A glycine lay at the centre of the chosen site on 5-carboxymethyl-2-hydroxymuconate isomerase from Rhodoblastus, leaving a stretch of helix with no side chain among larger, mostly nonpolar neighbours. A 65-residue minibinder was mutated against this surface, each trial starting from the running best design. All structures and binding changes described here were predicted by a computational model, and none was observed experimentally.

The target sequence was: MVKVLVKFNDRHVNENEIHWLAEKLPTIVAPMFDDPADPEARIFETDVVLQVAEEKPSDSHAHVEIRISAQPSEARKQRAGHIVYALRHGIRLLAHSEGHAPSLHVLDDRRLLMGVEFVEPTLAA

The starting binder was: MSESDRATLRKAIAISERNGDAEGVRIASRILAAGKPITSDHYLEFFRRSTPEQVVELIKVAEAN

That glycine, Gly90, belonged to the target helix that also carried His82, Ala86, His89, Leu93 and Leu94. Ile28, Pro31 and Met32 lined another helix alongside it. The binder met this surface with its third helix, including positions 40 to 48, and its fourth, including positions 52 to 63.

## Trial 1: F47M and R48N

In the binder's third helix, Phe47 rested on target Gly90 and Leu94, and Arg48 formed a salt bridge with Glu45. Relative to the running best, F47M with R48N was predicted to weaken the interaction. Met47 only brushed Ile28, Met32, Ala86 and Gly90, while Asn48 grazed Thr27 and Pro31. Losing either the ring's packing or the charge pair could have been responsible.

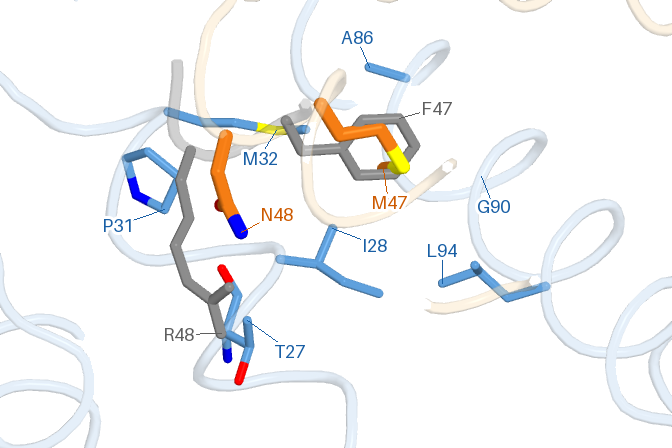
F47M and R48N near target Ile28, Met32 and Gly90, with old side chains in gray, new ones in orange and target residues in blue. In every panel, a dashed line is a polar contact in that particular model; a bond that most other predictions lack is treated as absent in the text.

## Trial 2: S40Y

Binder Ser40, early in the same helix, touched target Leu94 and hydrogen-bonded to Glu98. The S40Y variant was computed to be a worse binder than the running best. Tyrosine lay against Lys24, Leu94 and Glu98 without that hydrogen bond. Binder Leu44 also lost packing and Arg48 its salt bridge, suggesting that the ring disturbed the seating of the helix.

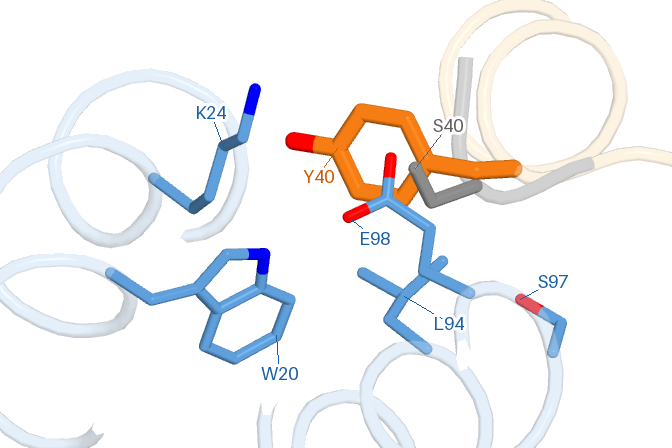
S40Y beside target Lys24, Leu94 and Glu98.

## Trial 3: L44F

Binder Leu44, one turn along, fitted against target Thr27, Ile28 and Leu94. In the L44F variant, predicted recognition of the target was poorer. Phenylalanine kept only Thr27, and binder Arg48 came close to the like-charged target Arg42. A rigid ring probably suited this space less well than a branched aliphatic chain.

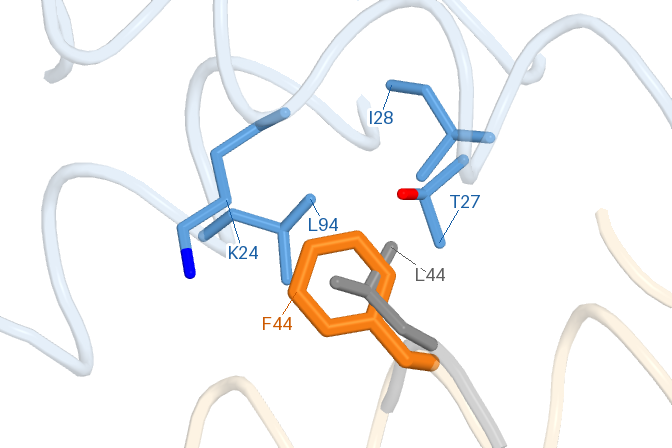
L44F with target Thr27, Ile28 and Leu94.

## Trial 4: V55L

Binder Val55, in the fourth helix, contacted target Met32 and Ala86. The V55L variant seemed, in the model, to bind more strongly than the running best. Leucine packed only on Met32, but the third helix adjusted: Phe47 reached target Ile28, Arg48 reached Thr27 and Ser40 gained a backbone hydrogen bond to Ser97, although Ser40 and Leu44 each gave up some packing. Leucine's longer reach and greater helix propensity may have settled both helices. V55L was carried forward.

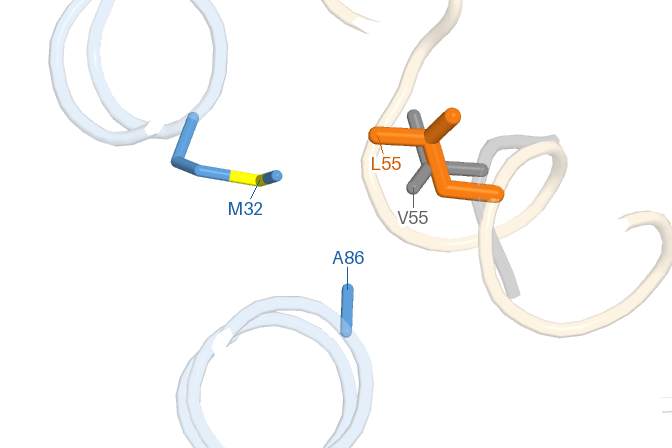
V55L next to target Met32 and Ala86.

## Trial 5: S40E

Binder Ser40 now hydrogen-bonded to both Ser97 and Glu98 of the target. The predicted outcome of S40E was a loss of binding. Glutamate made a salt bridge with Lys24 and hydrogen bonds to Trp20 and His100, but it also placed a negative charge beside Glu98. That repulsion, with the loss of serine's own hydrogen bonds, may have outweighed the additions.

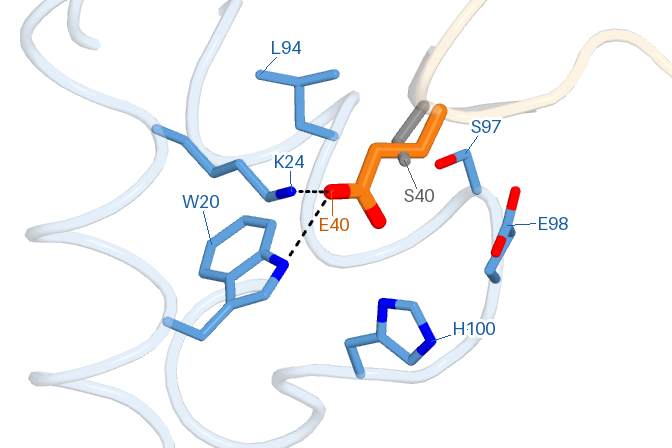
S40E among target Trp20, Lys24, Glu98 and His100.

## Trial 6: I15D and F47W

Binder Ile15, in the first helix, had no stable target contact, whereas Phe47 lay on target Ile28 and Gly90. After I15D and F47W, modelled binding deteriorated. Tryptophan hydrogen-bonded to the Ile28 backbone and packed against Ile28, Pro31, Met32, Ala86, Leu87 and Gly90, while Asp15 stayed away from the target. These contacts did not explain the loss. Aspartate, a poor helix former, might have destabilised the binder, but its effect was not isolated.

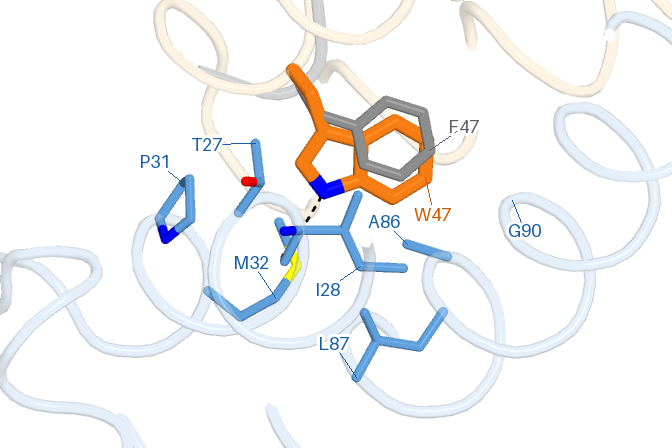
F47W surrounded by target Ile28, Pro31, Met32, Ala86, Leu87 and Gly90.

## Trial 7: T39S and E57R

Binder Thr39, in the loop before the third helix, only grazed target Ser97, and Glu57, in the fourth helix, made no lasting target contact. Together, T39S and E57R were predicted to make the interaction much weaker. The model could not place this variant on the target with confidence, so its contacts could not be interpreted.

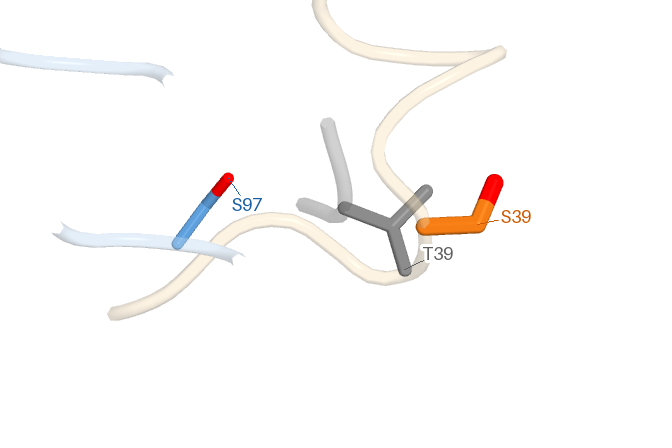
T39S and target Ser97.

## Trial 8: T39S

T39S was then tested alone, removing a methyl group from the loop residue that skimmed target Ser97. This variant was computed to be about as good a binder as the running best, which was retained. Serine made the same marginal contact. The preceding loss therefore pointed to E57R, alone or in combination, perhaps because reversing the charge upset interactions within the binder.

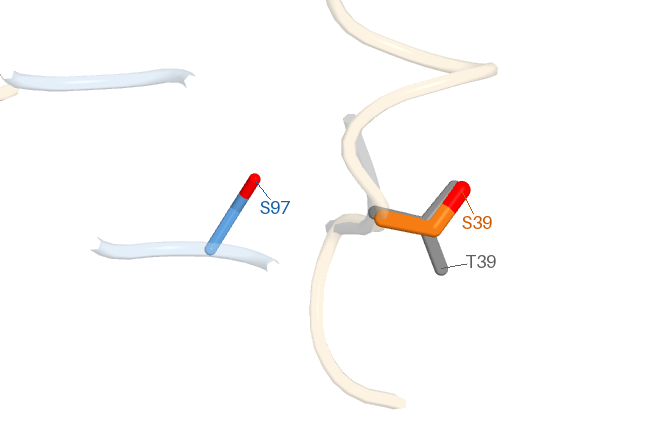
T39S near target Ser97.

## Trial 9: F47W and A62L

Binder Phe47 contacted target Ile28 and Gly90, and Ala62, late in the fourth helix, touched Leu93. With F47W and A62L, predicted recognition was poorer. Tryptophan repeated its broad packing and its hydrogen bond to the Ile28 backbone, and Leu62 stayed on Leu93. Binder Leu55 and Ile59 gained contacts with target Ala86 and Tyr85, respectively. Nothing in these changes accounted for the decline.

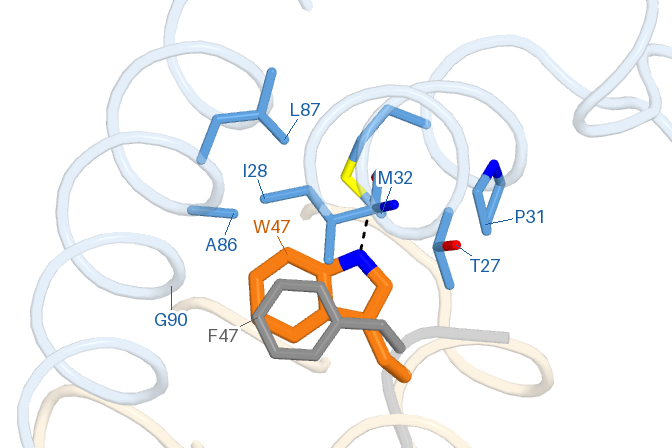
F47W between target Ile28, Met32, Ala86 and Gly90.

## Trial 10: L55F

Binder Leu55 rested on target Met32. The model suggested that the L55F variant bound far less strongly than the running best. Phenylalanine touched Pro31 and Ala86 as well as Met32, and binder Phe47 regained target Leu94. Since leucine had outperformed valine here, the position appeared to have a size optimum, beyond which a ring may have crowded the interface.

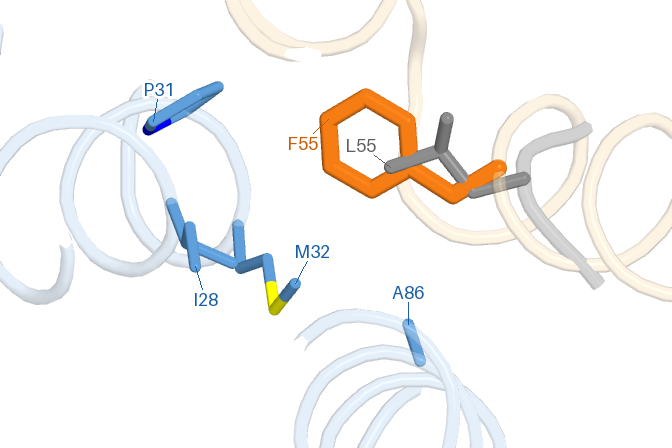
L55F against target Pro31, Met32 and Ala86.

## Trial 11: S40L

S40L replaced the binder serine that hydrogen-bonded to target Ser97 and Glu98. The computed outcome was a loss of binding. Leucine packed on Lys24, Leu94 and Glu98 but formed neither bond. With aromatic, acidic and aliphatic replacements all faring worse, a small hydroxyl side chain seemed the best match for this polar edge.

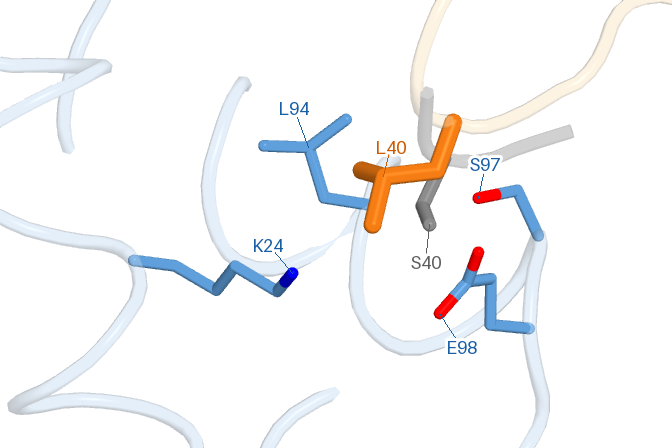
S40L with target Lys24, Leu94, Ser97 and Glu98.

## Trial 12: Y43H

Binder Tyr43, in the third helix, lay against target Ser97 in the running best. After Y43H, predicted binding deteriorated sharply. Histidine hydrogen-bonded to Ser97 and touched Leu94, so the contacts alone did not explain so large a loss. A smaller, more polar ring may have covered the nearby target leucines poorly.

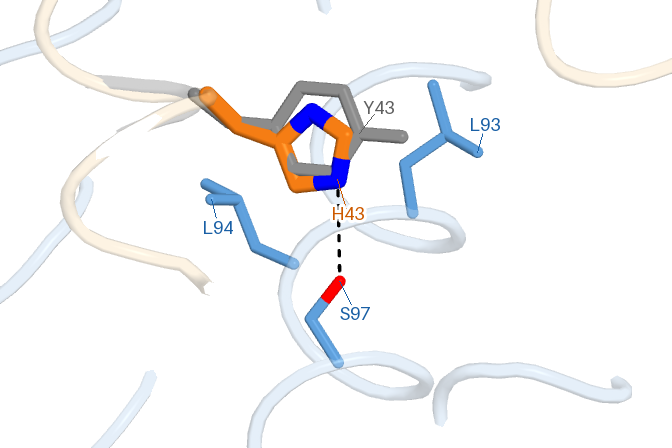
Y43H near target Leu93, Leu94 and Ser97.

## Trial 13: L44F

L44F was tried again, now with Leu55 present and binder Leu44 touching target Thr27 and Leu94. Relative to the running best, it was predicted to weaken the interaction. This time the ring also reached Lys24 and Ile28, but binder Arg48 lost its contact with Thr27 and its salt bridge with Glu45. In both backgrounds phenylalanine altered the surroundings of Arg48, consistent with a ring too bulky for the position.

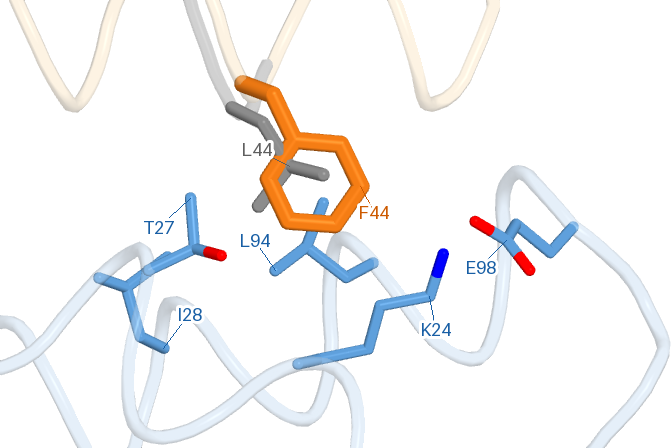
L44F among target Lys24, Thr27, Ile28 and Leu94.

## Trial 14: A62L

A62L, on its own, enlarged the binder alanine that touched target Leu93. The variant was modelled as a worse binder than the running best. Leucine found no partner beyond Leu93, and binder Leu55 and Ile59 gained the same contacts as in trial 9. The extra bulk may have shifted the fourth helix unfavourably, and this mutation could have accounted for that earlier loss.

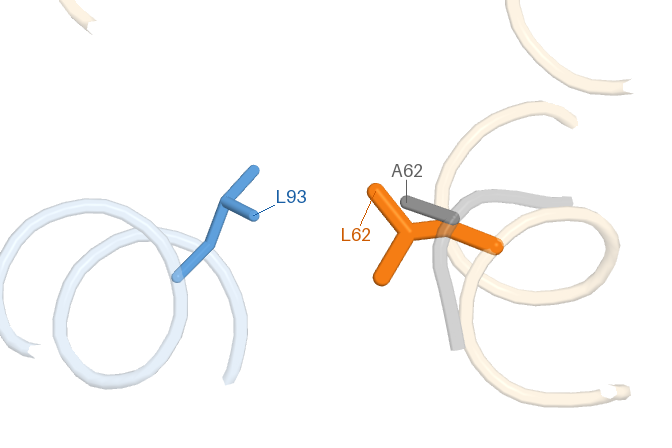
A62L beside target Leu93.

## Trial 15: D41K and E53Q

Binder Asp41, in the third helix, lightly touched target Lys24, and Glu53, in the fourth, lay on His82. In the variant with D41K and E53Q, predicted recognition was poorer. Lys41 had no stable target contact, while Gln53 remained on His82. Both mutations removed negative charge near basic target residues, Lys24 and Arg79, which plausibly reduced attraction, although their shares could not be separated.

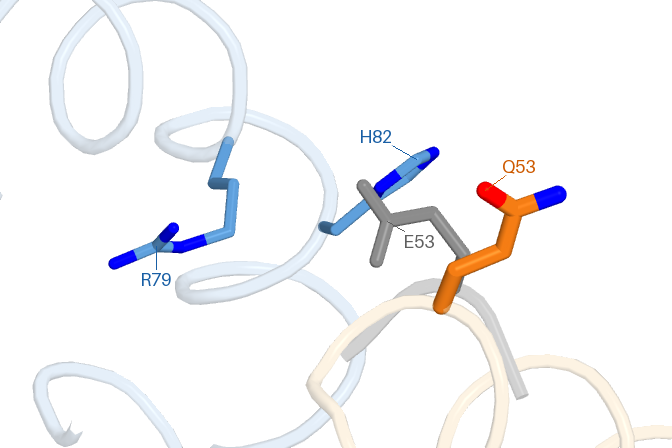
E53Q with target Arg79 and His82.

## Trial 16: Y43F and F47W

Binder Tyr43 rested on target Ser97, and Phe47 on Ile28 and Gly90. The variant with Y43F and F47W was predicted to bind more strongly than the running best. Phe43, lacking the hydroxyl, packed on Leu93. Trp47 again spanned the two target helices and hydrogen-bonded to the Ile28 backbone. This better nonpolar fit apparently outweighed the loss of the Arg48 salt bridge and of contacts with target Thr27. Both mutations were kept, but neither had been tested alone, so the gain belonged to the pair.

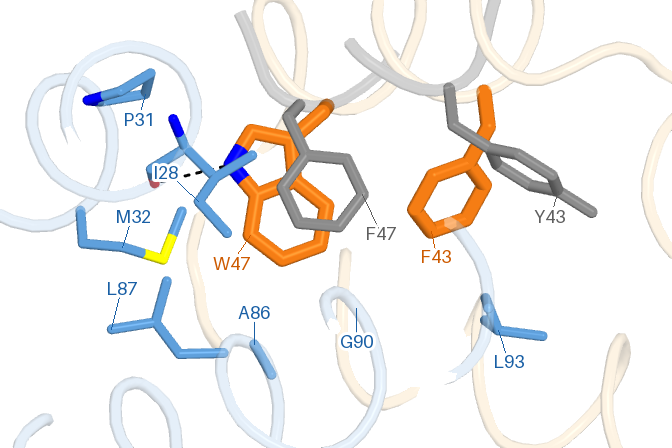
Y43F and F47W with target Ile28, Met32, Gly90 and Leu93.

## What the predictions favoured

The best design carried Y43F, F47W and V55L. Its interface was modelled with confidence, and it was predicted to bind far better than the starting design.

Its sequence was: MSESDRATLRKAIAISERNGDAEGVRIASRILAAGKPITSDHFLEFWRRSTPEQLVELIKVAEAN

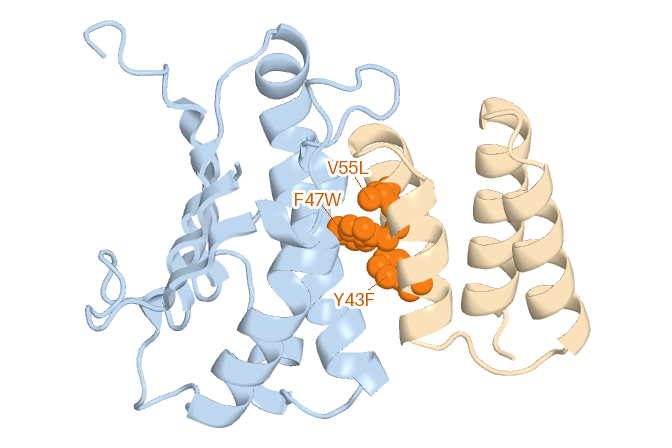
The final complex, with the target in pale blue, the binder in pale orange and the side chains that differ from the start as orange spheres.

The predictions favoured a nonpolar core with closely matched side chains. Binder Trp47 occupied the space over target Gly90 and offered its indole NH to the Ile28 backbone, in partnership with Phe43 on Leu93. Leucine suited position 44, against target Leu94, and position 55, against Met32. At the edges, small residues were preferred: serine at 40, bonding to target Ser97 and Glu98, and alanine at 62.

The binder's fourth helix supplied further contacts that were never varied individually. Pro52, Val56, Ile59 and Lys60 covered the target helix from Arg79 to Leu93, Glu53 paired with Arg79, and Glu63 hydrogen-bonded to His89.

The predictions argued against phenylalanine at binder positions 44 and 55, histidine at 43, and larger residues at 40 and 62. Less directly, they discouraged charge reversal at 57 and the joint removal of the acids at 41 and 53. Extra contacts often accompanied weaker predicted binding, so this target appeared to reward side chains that fitted the available space without displacing their neighbours.